Target, a tetratricopeptide repeat protein from Acinetobacter (possibly one domain of it): ITLVQLDQSEKAVQVYDELISQFKDSKIEEIQGILAKAYFNNGVALGDLDQSEKAVQVYAEFISQFKDSKNEEIQDAITRATKKIARNKL

Starting antibody Fv: VH: QVQLVQSGAEVKKPGASVKVSCKASGYTFKRYYISWVRQAPGQGLEWMGWIDTKSGQTSYNQKLQGRVTMTTDTSTSTAYMELRSLRSDDTAVYYCARNARREYPWFAYWGQGTLVTVSS VL: DIVMTQSPDSLAVSLGERATINCKSSQSLRSPFYGNDLVTWYQQKPGQPPKLLIYWASVRVSGVPDRFSGSGSGTDFTLTISSLQAEDVAVYYCQSSDDDGTTFGQGTKLEIK

Folding the sequences together gives this model.
């Protein structure tokens, strides 16, 4: 069960921010998968905390970095992140 | 303490409209979505749609598309659901419900329900 | 649209015995990155609004007795009451959601045998 599932969104954001900071420039495929997960789940956690402006930023960075990925799960996550950005623009 | 208080029961004729209110208290209204769920007598739950109380964006059950409008008045922390062109099979208890958490669609808090009876 | 199908439609179980309610979705409910099966269980007693029991398929809401548990993944989910009590007589609903909407199962009526 993820930290988001345990209703610990503040701790989840801290963990994901640290992971992103440490690995954002890595080109290793396994690290890219972990990084994609961190970006997406960070956006979810920030949205849960009503930090919409930060959530939009994180989702936008996620989409920009992974837009050309051939991974199906990442493309699904990009679709969902795009919807989240649209819902939070107001 | 989170509370959702709905308007009272209504009796309507076919072809009319009904607008049910849901006044929220005990939390920051714009932080959470409001969903509407109805239940015909002796039947199961049917989700009608939700409204993002911050942006005003809505998503409706396609089976009700064209007949339902959901709105909010943030100055009074109140959500509204209007159902138009009423038919006898719209007779139901109508509930408003709030998500437990903003990004997750499970409903921890429910209004008391509003009976809407549609009869000729 | 996602269709949620519960079985059985009704169930009679003796006090103290195990009750099992199944819910099957027409599509996988796994969120991206395997983290969340977006399945929720509700209990509804006559004249009352539904009460949230379990979210994310298996996480019990605070205050819900330990005899309630949820399991499953993908398309097949189960609510289990390990030792039925008299106050558990109710209709139980599963629910799924995505970003655009939500769907309830048709309900399962649980009675004392």

The site is a mostly helical surface that mixes charged, polar and hydrophobic side chains. Binder residues carry H: for the heavy chain or L: for the light chain and are numbered sequentially along each; unprefixed residues belong to the target. All structures and outcomes here are computed, not measured in an assay. Each step changes the parent, the best design up to that point. The first parent is the starting Fv, which the prediction cannot place on the target with confidence.

Step 1 makes H:D52N in CDR-H2. Predicted binding strength for the variant is lower than for the parent. The change removes a negative charge while keeping the side chain's shape, but neither design has a reliable pose, so contacts cannot explain the loss. H:D52 stays.

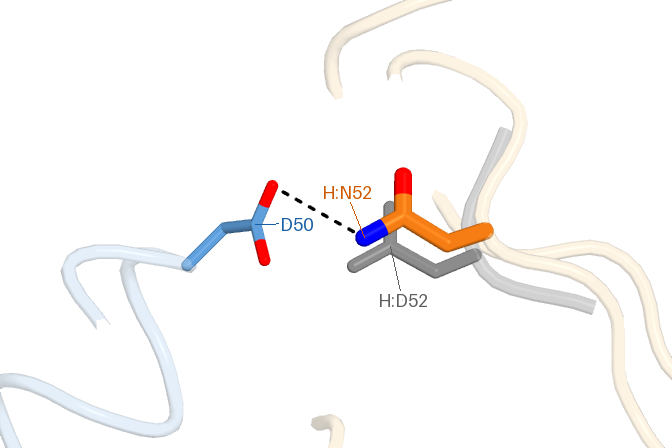
H:D52N near target D50, with the old binder laid onto the new pose; in close-ups the old side chain is gray, the new one orange and target residues blue. Throughout, dashed lines are the polar contacts of just the one model drawn; some don't hold up in repeat predictions, and the text doesn't count them.

Step 2 makes H:R31N in CDR-H1. For this binder, the change is predicted to hinder binding. A long cationic side chain becomes a short neutral amide, and the placement remains uncertain. The change is dropped.

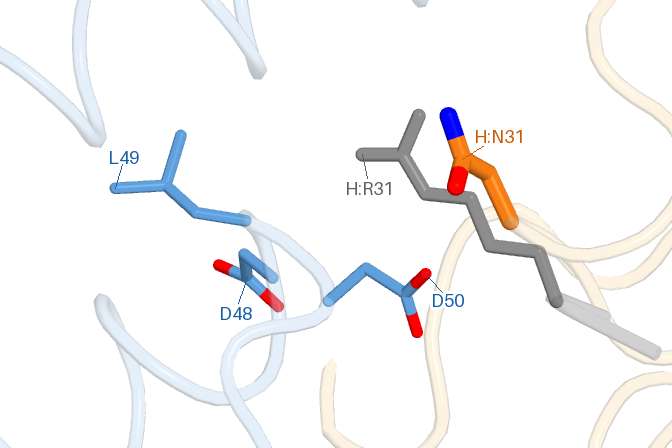
H:R31N with target D48, L49 and D50.

Step 3 makes the same substitution in CDR-H3, H:R101N. Against the parent, the predicted advantage in binding goes to the parent. Asparagine gives up both charge and reach, though without a dependable pose there is no telling which matters.

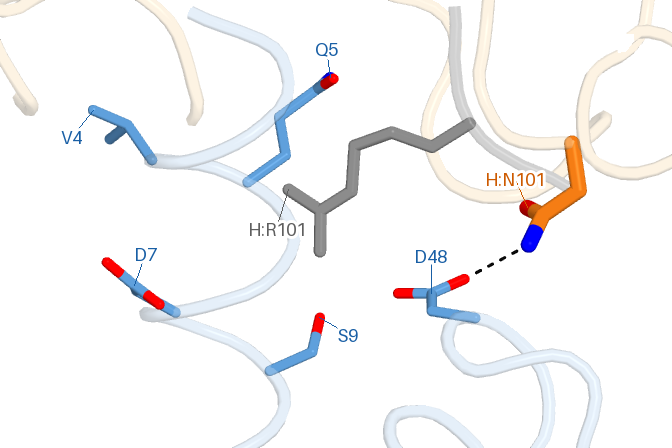
H:R101N with target V4, Q5, D7, S9 and D48.

Step 4 makes H:S55D in CDR-H2. Binding seems weaker than the parent's in the prediction. The added carboxylate does not settle the Fv onto the target, and the serine is kept.

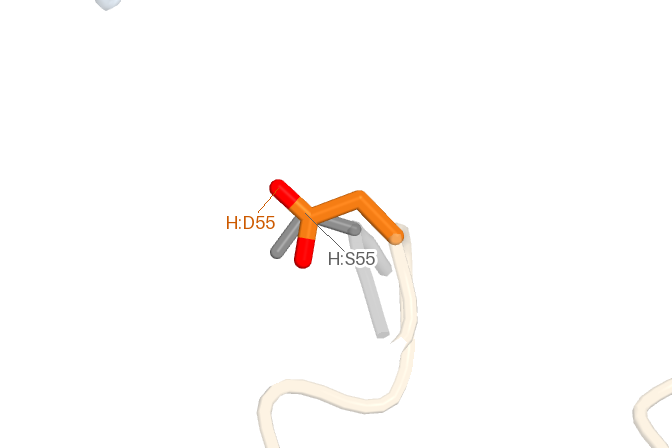
H:S55D, with the old binder laid onto the new pose and no target residue close enough to draw.

Step 5 makes H:R31Q, which is expected to hinder binding. Glutamine is longer than the asparagine of step 2, and it also falls short of arginine. The missing charge is a possible common cause, but there are no trustworthy contacts to confirm it.

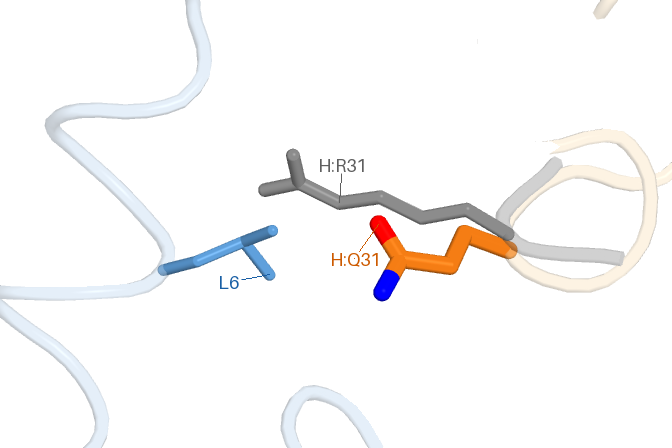
H:R31Q near target L6, with the old binder laid onto the new pose.

Step 6 combines L:D99R and L:D100Y in CDR-L3. Between variant and parent, computed binding favors the parent. Neighboring acids become a base and an aromatic, making the loop much more positive. The pose is still unresolved, and the loss cannot be assigned to either change. Both aspartates stay.

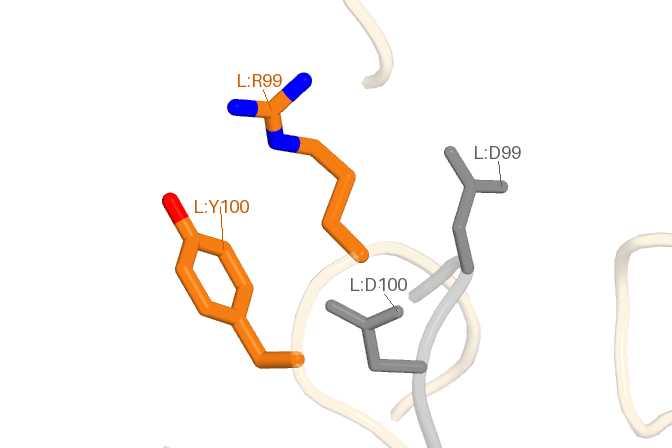
L:D99R and L:D100Y, with the old binder laid onto the new pose and no target residue close enough to draw.

Step 7 combines H:R31Y and H:S55R. Predicted binding strength is lower than the parent's. In effect an arginine moves from CDR-H1 to CDR-H2 and a ring takes its old place, without producing a credible pose. This is consistent with a preference for H:R31, although H:S55R could equally be responsible. Neither is kept.

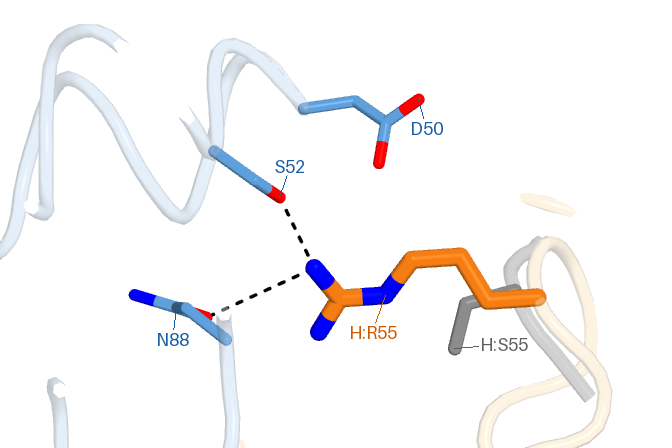
H:S55R with target D50, S52 and N88.

Step 8 makes L:S31D in CDR-L1. For this binder, the change is predicted to help binding. The Fv now takes a defined pose, with L:D31 forming a salt bridge to R80. Serine can hydrogen bond but has no charge to offer an arginine, so the new ion pair plausibly fixes the light chain against this helix. The variant becomes the parent.

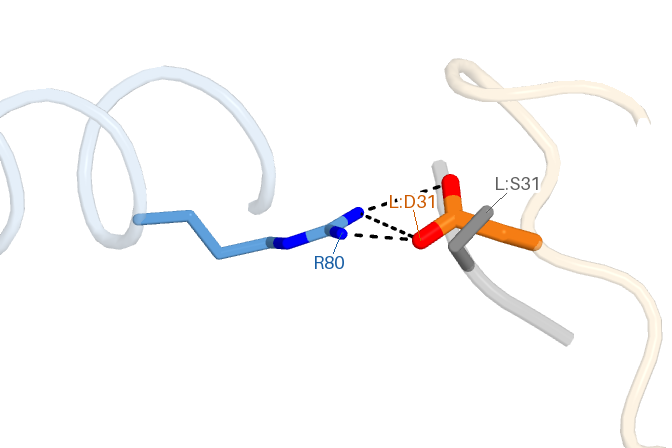
L:S31D with target R80.

Step 9 makes L:D99S in CDR-L3. On predicted binding, the parent has a large advantage. In the parent, L:D99 forms salt bridges with R80 and K84, and its backbone hydrogen bonds to R87. With serine, the pose as a whole becomes unreliable. A small neutral hydroxyl apparently cannot stand in for a carboxylate shared between basic side chains.

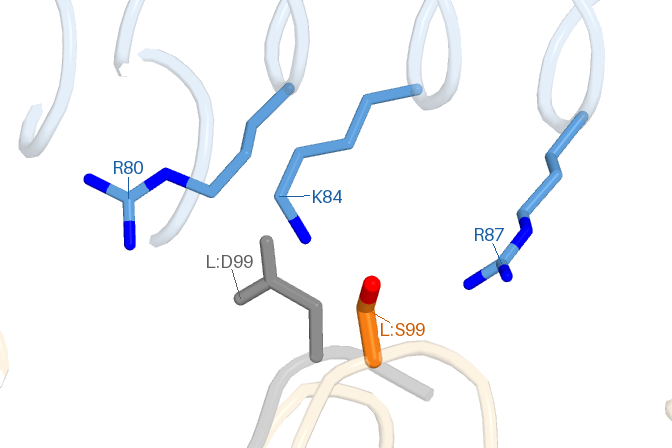
L:D99S with target R80, K84 and R87.

Step 10 makes L:D99Q. The variant's computed binding strength is far below the parent's, and the defined pose again disappears. Glutamine has more reach than serine and can donate and accept hydrogen bonds, yet it cannot replace the salt bridges to R80 and K84. The two substitutions together point to negative charge as the requirement, so L:D99 stays.

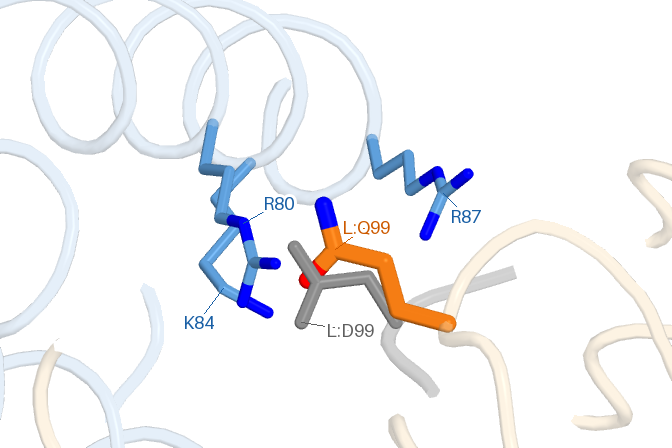
L:D99Q with target R80, K84 and R87.

Step 11 makes L:Y34L in CDR-L1, which is modelled as helping binding. The tyrosine rests against V44, whereas the leucine only grazes N41, so the contacts do not account for the gain. A smaller nonpolar side chain may simply let the loop sit more comfortably. The variant, carrying L:S31D and L:Y34L, becomes the parent.

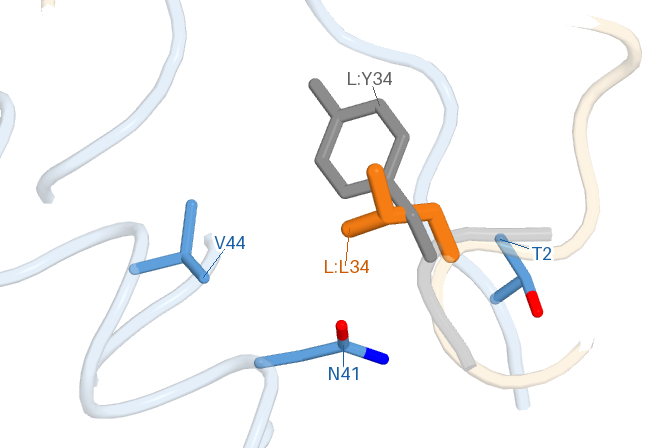
L:Y34L with target T2, N41 and V44.

Step 12 makes L:D31E. The predicted binding comparison goes to the parent by a wide margin. Aspartate pairs with R80, but glutamate leaves the Fv without a settled pose despite having the same charge. The extra methylene probably puts the carboxylate out of position. Since serine also gives no defined pose, this position seems to need both the charge and the short reach of L:D31, which is retained.

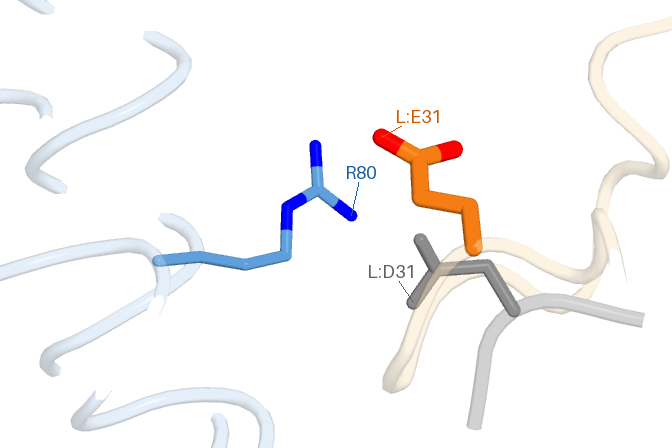
L:D31E with target R80.

Step 13 makes H:Y104S in CDR-H3. Binding seems weaker than the parent's in the model. The tyrosine hydrogen bonds to K84, while the serine makes only a glancing contact with D48. Next door, H:E103 gains packing on V44 and G47 and a backbone hydrogen bond to D48, but loses its salt bridge to R87. The L:D99 salt bridge to K84 also goes, as does a hydrogen bond from H:R31 to the backbone of L49. The tyrosine may therefore support the arrangement around K84 as well as making its own contact. It stays.

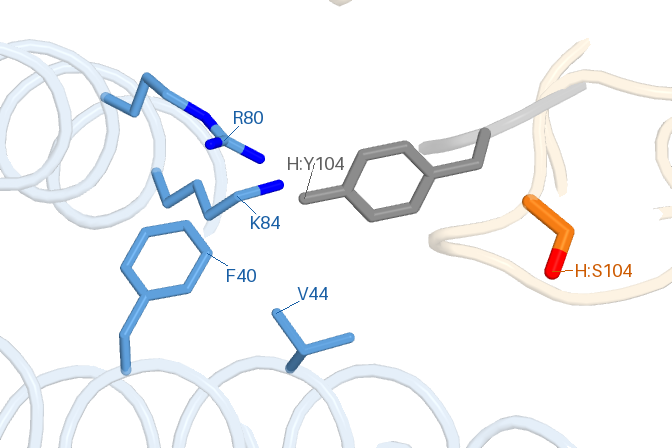
H:Y104S with target F40, V44, R80 and K84.

Step 14 combines H:R101L and H:P105W in CDR-H3. For this binder, the pair is predicted to help binding. H:R101 forms a salt bridge with D48; the leucine instead packs against Q5, L6 and D48. Neither proline nor tryptophan at H:105 makes lasting contact with the target. Elsewhere, H:R98 and the backbone of H:A100 gain hydrogen bonds to T2, and H:E103 comes to lie against V44. The H:E103 salt bridge to R87 and the H:R31 hydrogen bond to L49 are lost.

The loop appears to trade ion pairs for a closer fit against the target's N-terminal helix. Leucine offers a nonpolar surface to L6 that the asparagine of step 3 lacks, though that step has a different parent. The tryptophan could also contribute by reshaping the loop, so neither change can take the credit alone. Both are carried into the new parent.

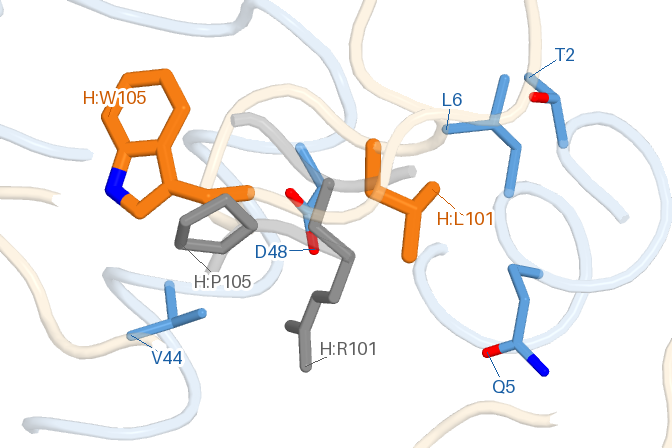
H:R101L and H:P105W with target T2, Q5, L6, V44 and D48.

Step 15 makes L:P32S in CDR-L1. Set against the variant, the parent holds the advantage in predicted binding. Proline packs against E73, while serine only brushes K37 and E73. Besides losing that packing, the change frees the backbone next to L:D31, which may loosen a loop that depends on precise placement. It is dropped.

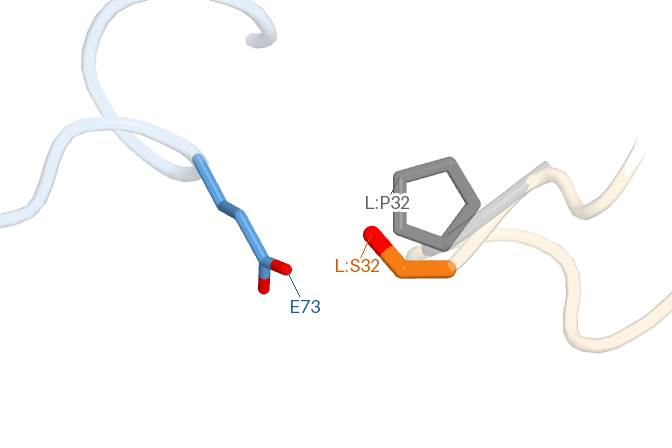
L:P32S with target E73.

Step 16 combines H:Y33F in CDR-H1 with L:P32S. Predicted binding strength is far lower than the parent's. The serine again exchanges packing on E73 for marginal contact with K37 and E73. The phenylalanine lies more fully against R87 than the tyrosine does, and H:E103 regains its salt bridge to R87. However, H:W50 comes away from R87, L:Y55 loses its packing on I1, and L:W56 loses its packing on Q5. The drop exceeds that for L:P32S alone, suggesting that removing the hydroxyl adds a cost in this background, perhaps by shifting the Fv. Neither change is kept.

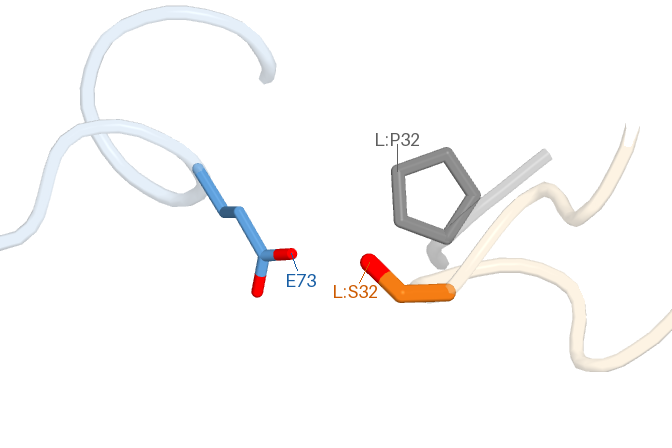
L:P32S, one of this step's changes, with target E73.

Step 17 makes H:Q57V in CDR-H2, which is predicted to be roughly binding-neutral. Glutamine is only just in touch with R87, and valine packs against L90 instead. That hydrophobic pairing is chemically reasonable, but L90 is the last residue of the chain shown and may be too mobile to offer much. The parent stands.

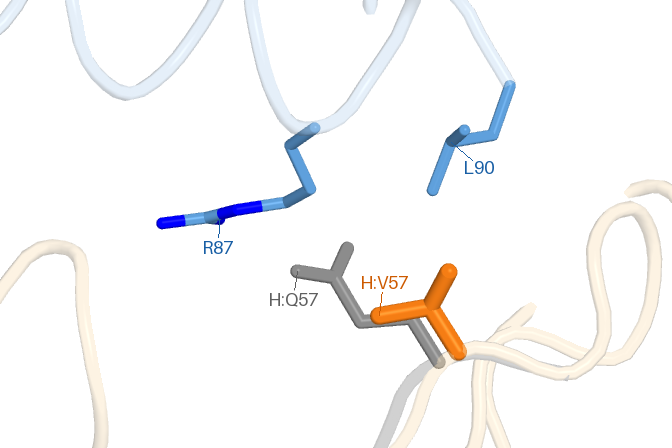
H:Q57V with target R87 and L90.

The best design overall comes from step 14 and carries L:S31D, L:Y34L, H:R101L and H:P105W. Its predicted binding is far better than that of the starting Fv, although confidence in the modelled interface is only moderate.

Final sequence: VH: QVQLVQSGAEVKKPGASVKVSCKASGYTFKRYYISWVRQAPGQGLEWMGWIDTKSGQTSYNQKLQGRVTMTTDTSTSTAYMELRSLRSDDTAVYYCARNALREYWWFAYWGQGTLVTVSS VL: DIVMTQSPDSLAVSLGERATINCKSSQSLRDPFLGNDLVTWYQQKPGQPPKLLIYWASVRVSGVPDRFSGSGSGTDFTLTISSLQAEDVAVYYCQSSDDDGTTFGQGTKLEIK

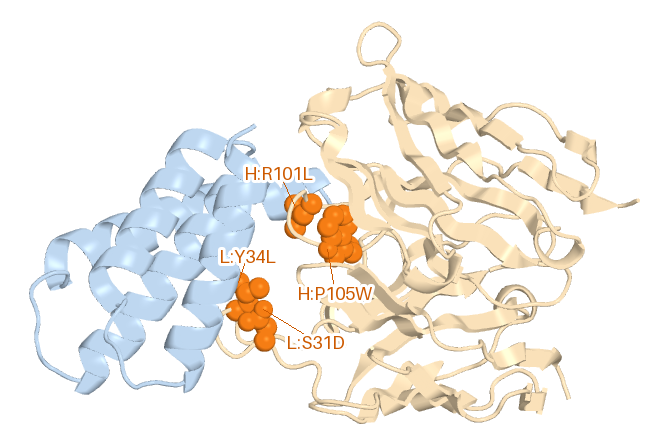
The whole final complex, with the target pale blue, the binder pale orange and side chains that differ from the start shown as orange spheres.

Above all, the predictions favor short acidic side chains facing the basic stretch of R80, K83, K84 and R87. L:D31 pairs with R80 and L:D99 with R80 and K84, and these are the positions where substitution costs the pose. L:D100 pairs with K83 and R87 and H:E103 with K84, though neither is tested alone.

Around those charges, the models favor close packing. A proline at L:32 holds against E73, and leucine is preferred to tyrosine at L:34, which lies against N41 and V44 in the final complex. Between them, the untested aromatic L:F33 sits among A36, K37, F40, F62, E73, I74 and A77. In CDR-H3, the favored combination is leucine at H:101 against Q5, L6 and D48, tryptophan at H:105, and tyrosine at H:104, which in the final pose lies on V44 and D48. L:Y55 and L:W56 add aromatic packing near the target's N terminus, and H:K54 pairs with D50.

The predictions argue against neutralizing L:D99, lengthening or neutralizing L:D31, and putting serine at H:104 or L:32, the latter especially alongside H:Y33F. They show no clear benefit from adding hydrophobic contact with L90 at H:57.